Design review of a minibinder against the nonstructural protein of a Microvirus

The site on this target poses a mixed chemical problem. Its centre is a strand surface rich in phenylalanine and leucine, which calls for greasy side chains that fit closely. Around that centre lie acidic residues, a lysine, serines and asparagines, which need partners of matching charge or polarity. Strand backbone is also within reach, so a polar side chain can pair with it if its length is right. The target is the nonstructural protein of Microvirus sp., and the sequence shown may be only one domain of it. The binder is a small helical protein of 83 residues. All structures and outcomes here were computed, not measured: each variant was judged from a predicted model of the complex, and real binding remains unknown.

Target sequence: MQLVALSVFDLKGEFFFPPFFARNEQEGRRSFMNLCRDKSTNIGLNPDDFNLLSIGSFDDSTGLFSPNANGVALFLCNGSSAITP
Starting design: MSAAEELAREERRAQELVERGDEEGLARALREVLEERGYPESTARADGRFIARLMRKAENKEAVRVNLRGLFKDLAERERRQQ

Here is the predicted structure of the unmutated complex.
Amino acid sequence: MQLVALSVFDLKGEFFFPPFFARNEQEGRRSFMNLCRDKSTNIGLNPDDFNLLSIGSFDDSTGLFSPNANGVALFLCNGSSAITP
Amino acid sequence: MSAAEELAREERRAQELVERGDEEGLARALREVLEERGYPESTARADGRFIARLMRKAENKEAVRVNLRGLFKDLAERERRQQ
């Protein structure tokens, strides 16, 4: 089955975090939003400074990673999107 | 004057800057869009530059256009949630 590969980009540090995987994009977004709400982490203290991107897919039956069709990470949301009243 | 109409216009302007290859203009336009919506100045500058710098890294403009659509989709969703 195909997993979504995701990464968090630190806008101030200009680097991507090690990737993480989810069963679908929405699950990955939910995980990121939870990190943005966790004030014990740097992401949670400064969610505006972090973007969530999809970077490819991973087939857990073959172990093969496939990058996005355009060869670049795809912007999904900024951490400020997790902040709701 | 609707928020959705304003975002659509701003996205069209950003896409035109991609077509012209105007990286600095794109970074500035995106910074303005984000600042108007309450993003801190430093974040708006950094995020605008992140997107605009894709013009150097990507082999073609489609990668930049896809990321612009993602950014403006995120902004539109935020505005709906605030209503």
């Amino acid at each position: 089955m195909q997993l979504v590969a995701l990464s968090v980009f630190d806008l101030k540090g200009e680097f991507f975090f090690p990737p993480f995987f989810a069963r679908n994009e929405q699950e990955g977004r939910r995980s990121f939003m939870n990190l943005c709400r966790d004030k014990s982490t740097n992401i949670g203290l400064n969610p505006d400074d972090f973007n969530l991107l999809s970077i490819g897919s991973f087939d857990d039956s073959t172990g093969l990673f496939s990058p996005n069709a355009n060869g670049v990470a795809l912007f999904l949301c900024n951490g400020s999107s997790a902040i709701t009243p | 004057m609707s928020a959705a109409e304003e975002l659509a216009r701003e996205e069209r302007r950003a896409q035109e800057l991609v077509e012209r290859g105007d990286e600095e203009g794109l970074a500035r336009a995106l910074r303005e869009v984000l600042e108007e919506r309450g993003y801190p100045e430093s974040t708006a500058r950094a995020d605008g530059r992140f997107i605009a710098r894709l013009m150097r890294k990507a082999e073609n403009k489609e990668a930049v256009r896809v990321n612009l659509r993602g950014l403006f989709k995120d902004l539109a969703e935020r505005e709906r949630r605030q209503q």

In the starting model, two binder helices covered the site. On the first, Phe50 sat among target residues Phe9, Leu11, Phe16 and Leu53, while Arg53 formed a salt bridge with the target's Glu14. On the second, Asn67 hydrogen-bonded through its side chain to the backbone of target residues Ala73 and Phe75, and Asp74 hydrogen-bonded to the target's Ser81. Each variant below carried one swap and was compared with the working design of that moment.

The first variant was p.Glu59Lys, in the loop between those helices. It was predicted to be helpful, and it became the working design. Glu59 had made no steady contact with the target, whereas Lys59 lay against target residues Asn70 and Gly71. The longer side chain's reach may have contributed. Elsewhere, the binder's Leu54 now met the target's Val72, and Arg81 hydrogen-bonded to the backbone of the target's Ser81.

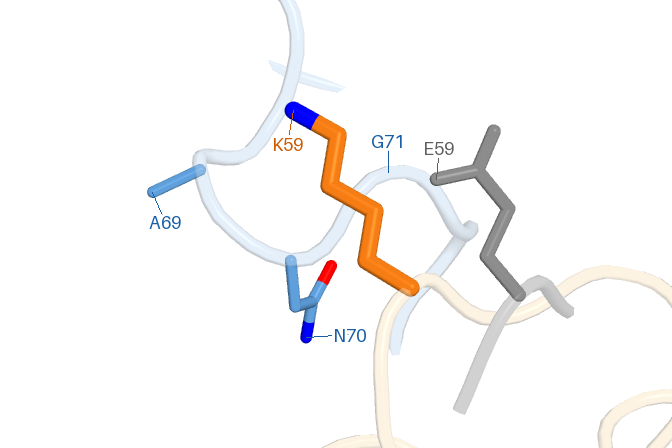
Close-up of p.Glu59Lys near target residues Ala69, Asn70 and Gly71, with the old side chain in gray, the new one in orange and the target in blue. Here and below, any dashes link polar atoms that lie close in one sampled model; the text counts only contacts that most of the models share.

Next came p.Pro40Tyr, in the loop before the first interface helix. This variant underperformed in silico, and the swap was dropped. Pro40 had made only slight contact with the target's Asp48, and the model could not place Tyr40 reliably. The contacts therefore don't explain the loss, though the much larger side chain may have been hard to accommodate.

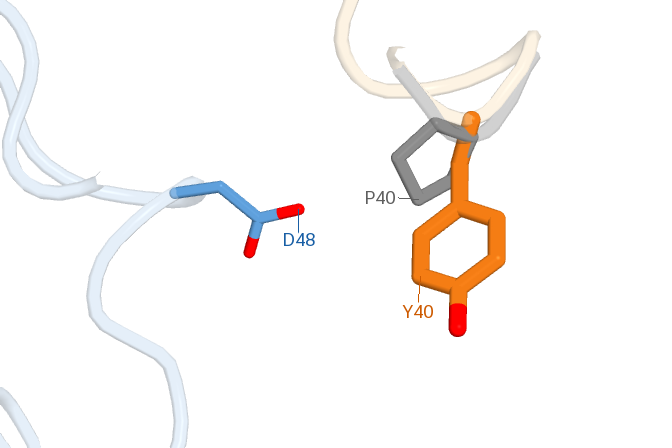
Close-up of p.Pro40Tyr near the target's Asp48.

The third variant, p.Ala63His, changed the start of the second interface helix. It was expected to be a weaker binder, so the working design kept Ala63. That small residue rested against the target's Asn70. The position of His63 was uncertain in the model, so any reason is tentative, but a bulky ring in place of a methyl group may have been too large for the space.

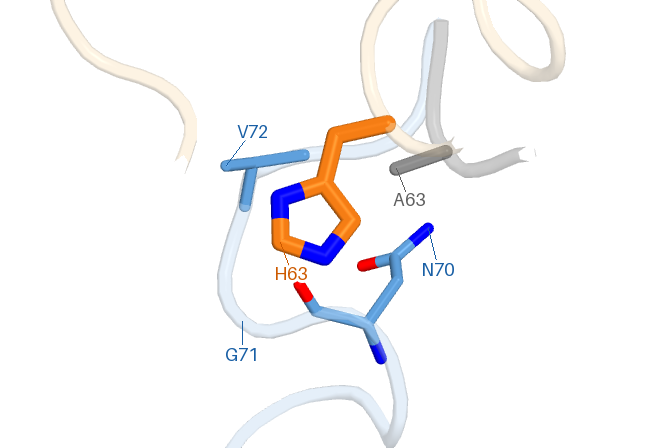
Close-up of p.Ala63His near target residues Asn70, Gly71 and Val72.

The swap p.Gly70Asn lay further along the same helix. It was predicted to be advantageous and was carried forward. Gly70, with no side chain, had only grazed target residues Phe75 and Leu76. Asn70 settled against Phe75 and hydrogen-bonded through its side chain to that residue's backbone. The new polar partner for exposed backbone is a plausible source of the gain.

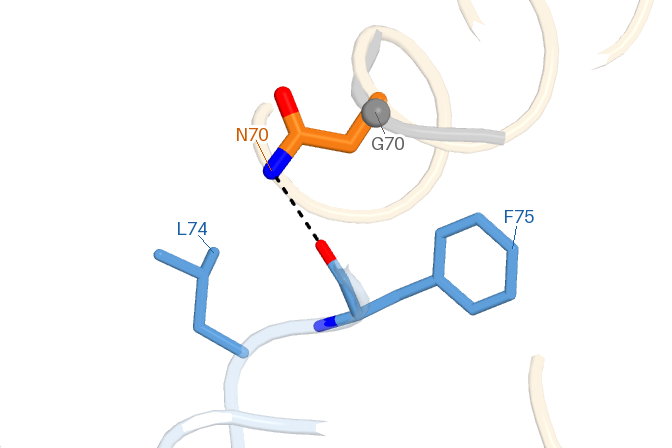
Close-up of p.Gly70Asn near target residues Leu74 and Phe75.

With p.Phe50His, the variant changed the aromatic residue in the middle of the first interface helix. It was predicted to bind worse, and Phe50 stayed. The phenylalanine had touched target residues Phe9, Leu11, Phe16 and Leu53; the histidine kept only the contact with Phe9. A smaller, more polar ring probably suits this greasy pocket poorly.

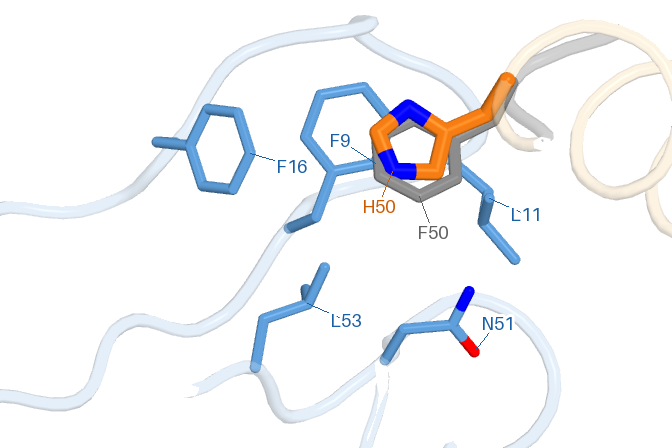
Close-up of p.Phe50His near target residues Phe9, Leu11, Phe16, Asn51 and Leu53.

At the centre of the second helix, the variant p.Asn67Arg was predicted to be severely damaging, and the working design was left unchanged. Asn67 had hydrogen-bonded to the backbone of target residues Ala73 and Phe75 while resting on Leu74. Arg67 had no dependable position in the model. The likeliest reason is that so long a side chain could not take the place of the compact asparagine.

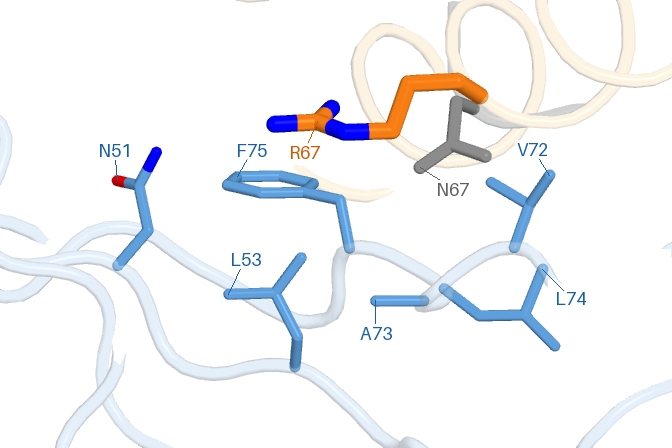
Close-up of p.Asn67Arg near target residues Asn51, Leu53, Val72, Ala73, Leu74 and Phe75.

The variant p.Leu54Ile, on the first interface helix, was predicted to be harmless, neither better nor worse, and was not carried forward. Both side chains lay against the target's Val72. They are equal in size and similarly greasy, which fits the lack of change.

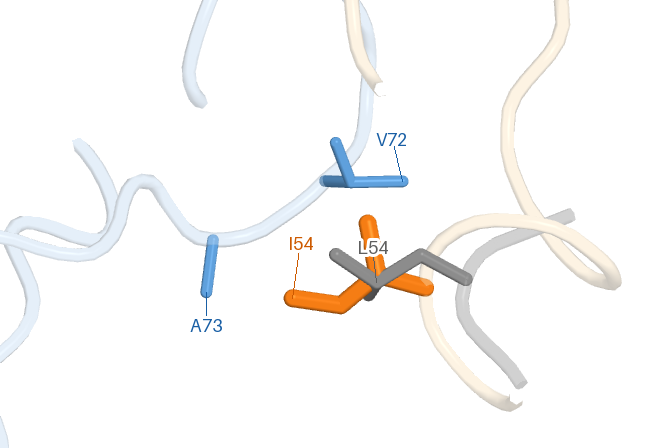
Close-up of p.Leu54Ile near target residues Val72 and Ala73.

Near the end of that helix, p.Lys57Ala was the next swap. The variant was predicted to be harmful, so Lys57 remained. Neither residue did more than brush the target's Val72. The model did lose two neighbouring contacts, Phe50 with the target's Phe16 and Leu54 with Val72, and that may account for the drop, although why a shorter side chain here would disturb them is unclear.

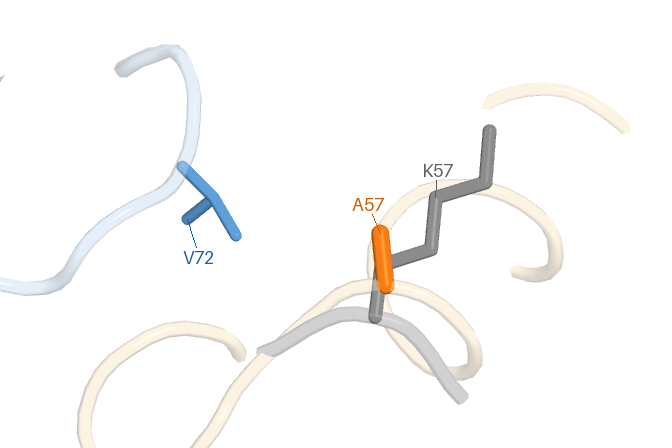
Close-up of p.Lys57Ala near the target's Val72.

Position 67 was changed again, this time as p.Asn67Gln. The variant was expected to be a much weaker binder, and Asn67 was retained. Glutamine carries the same amide group as asparagine on a chain one carbon longer, yet the model could not settle its position. As with arginine, extra length is the probable fault, since the chemical group itself was unchanged.

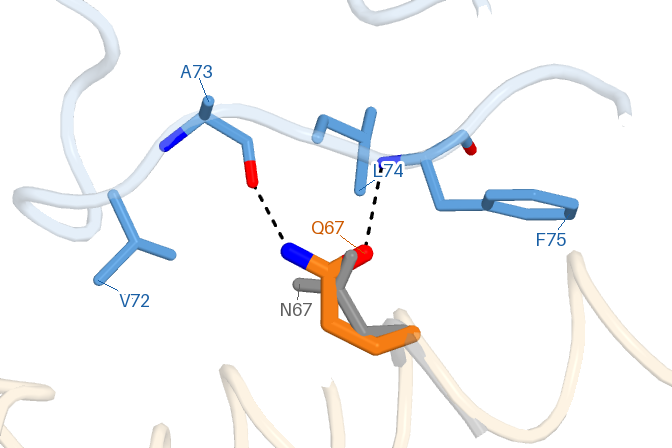
Close-up of p.Asn67Gln near target residues Val72, Ala73, Leu74 and Phe75.

The swap p.Ala63His was then repeated, now with Asn70 present in the binder. It again underperformed in silico, and Ala63 stayed. This time His63 was placed, touching the target's Asn70 and hydrogen-bonding to its backbone. However, Leu54 lost its contact with the target's Val72, and Lys59 lost its contact with the target's Asn70. The larger ring may have cost more around it than its own hydrogen bond returned.

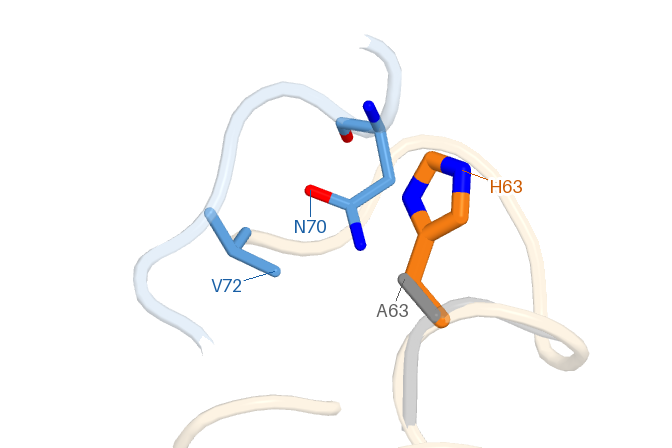
Close-up of p.Ala63His, in the later working design, near target residues Asn70 and Val72.

Beside Phe50, the variant p.Ile51Phe was predicted to bind far better, and it became the working design. Ile51 had made no steady contact with the target, while Phe51 lay against the target's Phe75. An added aromatic contact on a greasy surface is a reasonable explanation. The gain came even though Phe50 no longer touched the target's Phe16.

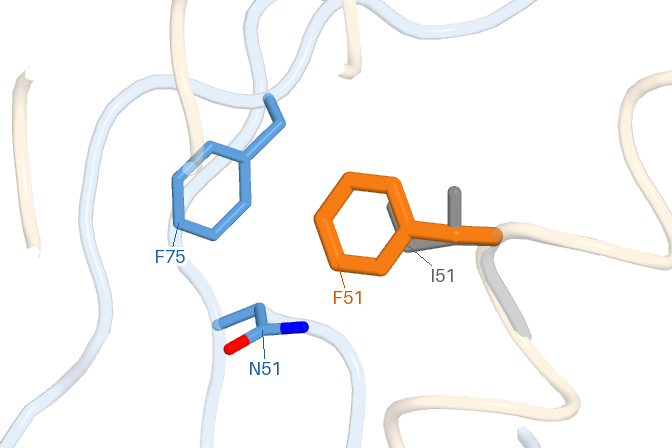
Close-up of p.Ile51Phe near target residues Asn51 and Phe75.

The variant p.Arg49Glu reversed a charge on the first interface helix. It was predicted to be tolerated, with no real change, and was not adopted. Arg49 had formed a salt bridge with the target's Glu14; Glu49 put a like charge close to it, and Arg53 lost its own salt bridge there. On charge alone a penalty would be expected, so the contacts don't explain this result.

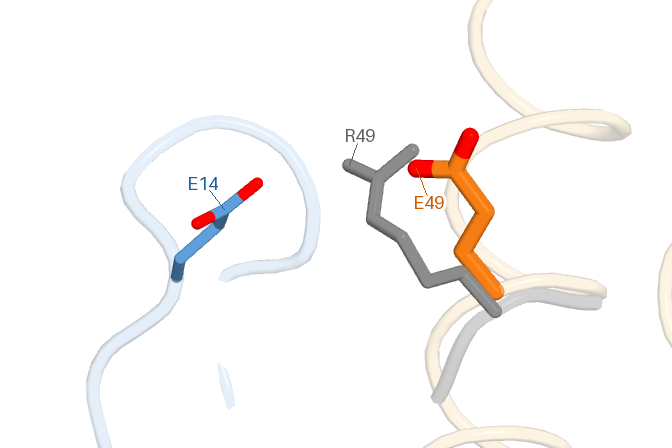
Close-up of p.Arg49Glu near the target's Glu14.

Towards the end of the second helix, p.Arg78Tyr matched the working design in silico and was left out. Arg78 had only skimmed the target's Ser80, whereas Tyr78 rested on both Ser80 and Ser81. The extra contact brought no predicted benefit, perhaps because small polar serines offer an aromatic ring little to hold.

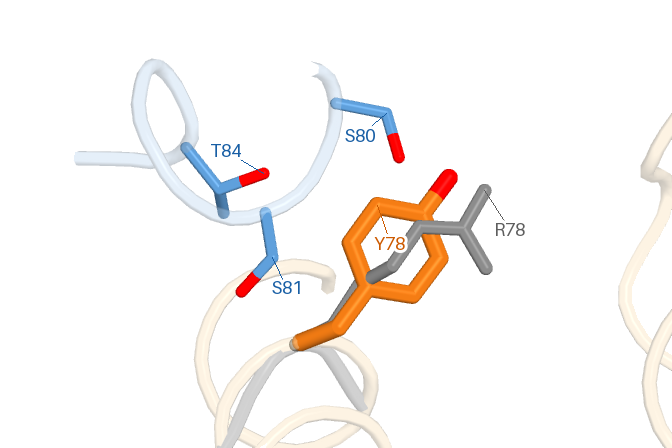
Close-up of p.Arg78Tyr near target residues Ser80, Ser81 and Thr84.

One turn earlier on that helix, the variant p.Asp74Pro was predicted to be strongly damaging, and Asp74 was kept. The aspartate had touched target residues Phe75 and Cys77 and hydrogen-bonded to Ser81 and to the backbone of Asn78. Pro74 kept no steady contact, and Arg81 lost its hydrogen bond to the backbone of the target's Ser81. Proline has no polar side chain to replace those bonds, which probably explains much of the loss.

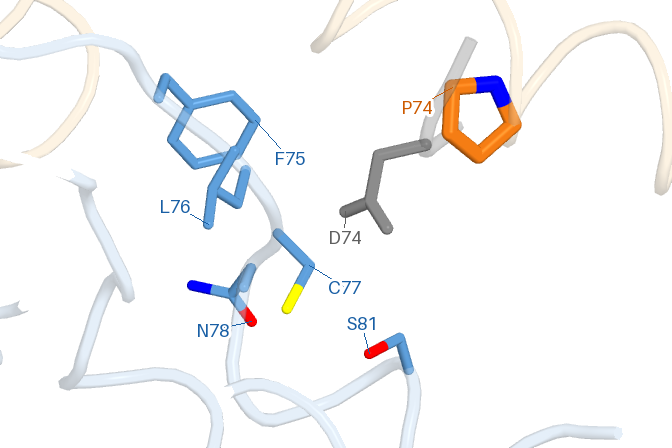
Close-up of p.Asp74Pro near target residues Phe75, Leu76, Cys77, Asn78 and Ser81.

In the loop, p.Lys59Arg was predicted to be neutral, and the working design kept lysine. Lys59 had rested against the target's Asn70, which Arg59 only grazed. Both side chains are long and positively charged, and that likeness may be why the weaker contact made no difference.

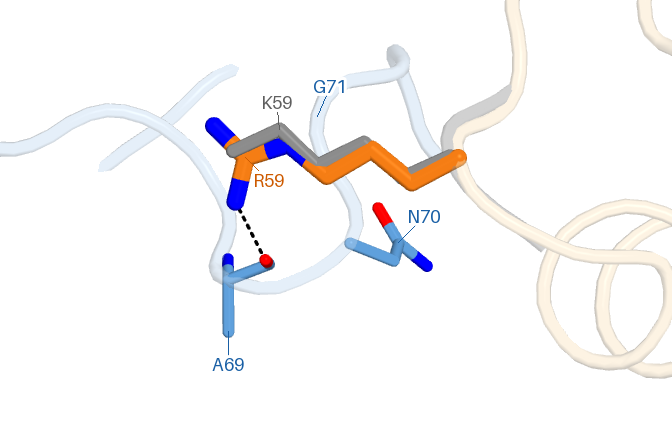
Close-up of p.Lys59Arg near target residues Ala69, Asn70 and Gly71.

A second swap at position 49, p.Arg49Lys, performed on a par with the working design in silico and was not carried forward. Lys49 kept the salt bridge with the target's Glu14, as its positive charge would suggest. Since glutamate had also been tolerated here, the predictions don't show that this bridge matters much.

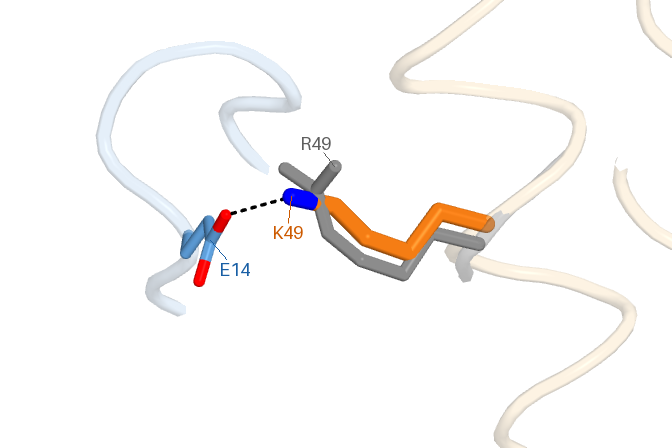
Close-up of p.Arg49Lys near the target's Glu14.

The variant p.Asp47Gln, on the same helix, outperformed the working design in silico and replaced it. Both residues touched the target's Leu11 and hydrogen-bonded to its Asn51, and Lys59 even lost its contact with the target's Asn70. The contacts therefore don't explain the gain; removing a negative charge beside a greasy leucine is one possible reason.

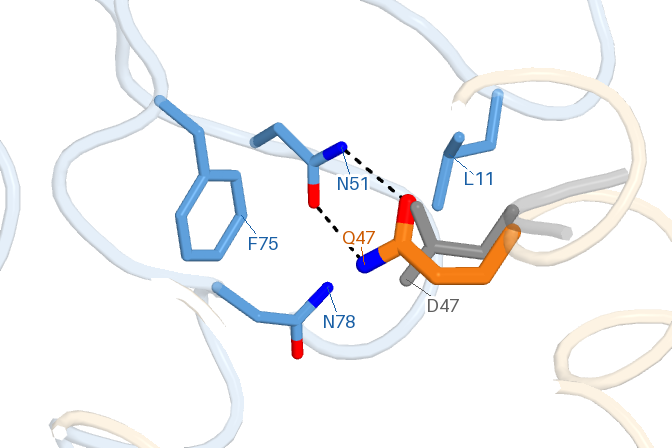
Close-up of p.Asp47Gln near target residues Leu11, Asn51, Phe75 and Asn78.

The last variant repeated p.Leu54Ile in this newer setting. It was once more predicted to be harmless but no better, so Leu54 remained. Ile54 touched target residues Val72 and Ala73 only lightly, and Arg53 lost its salt bridge with the target's Glu14. Meanwhile Ala58 met Val72, and Lys59 regained contact with the target's Asn70, including a hydrogen bond between the two backbones. These gains and losses may have offset each other.

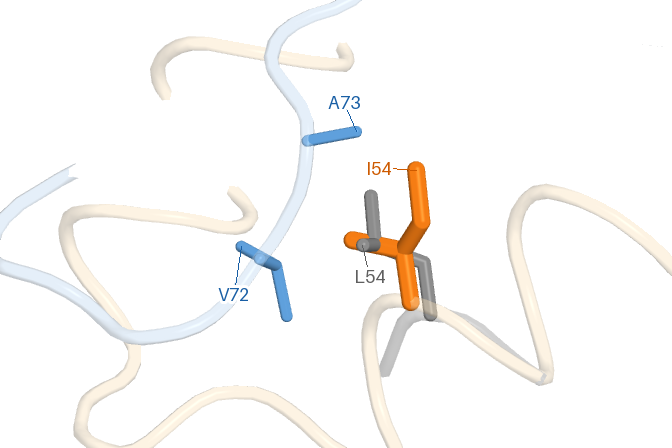
Close-up of p.Leu54Ile, in the later working design, near target residues Val72 and Ala73.

The best design overall was therefore the starting protein with p.Asp47Gln + p.Ile51Phe + p.Glu59Lys + p.Gly70Asn. It was predicted to be a far stronger binder than the starting design.

Final design: MSAAEELAREERRAQELVERGDEEGLARALREVLEERGYPESTARAQGRFFARLMRKAKNKEAVRVNLRNLFKDLAERERRQQ

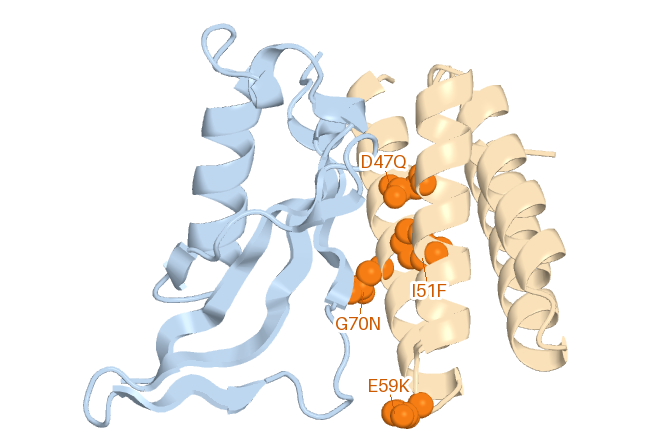
The whole final complex, with the target in pale blue, the binder in pale orange and the side chains that differ from the start as orange spheres.

What this target wants from a binder, as far as the predictions show, is a greasy core framed by polar side chains of exact length. They favor phenylalanine at position 50, against target residues Phe9, Leu11 and Leu53, and at position 51, against Phe75. Position 54 needs a greasy residue near Val72, and leucine and isoleucine served equally. Asparagine is favored at 67 and 70, where it reaches the target's strand backbone; at 67, longer side chains should be avoided. Asp74 is best kept for its polar bonds, and proline avoided there. Position 63 favors a small residue such as alanine over histidine. At 47, glutamine was preferred to aspartate, for reasons that remain uncertain. At 59, a long positive side chain was preferred to glutamate, though its contact with the target's Asn70 seems dispensable. Pro40 and Lys57 are better left alone, while 49 and 78 tolerated change without gain. A new contact was no guarantee of improvement: the predictions rewarded those that met the greasy strand or its backbone without disturbing their neighbours much.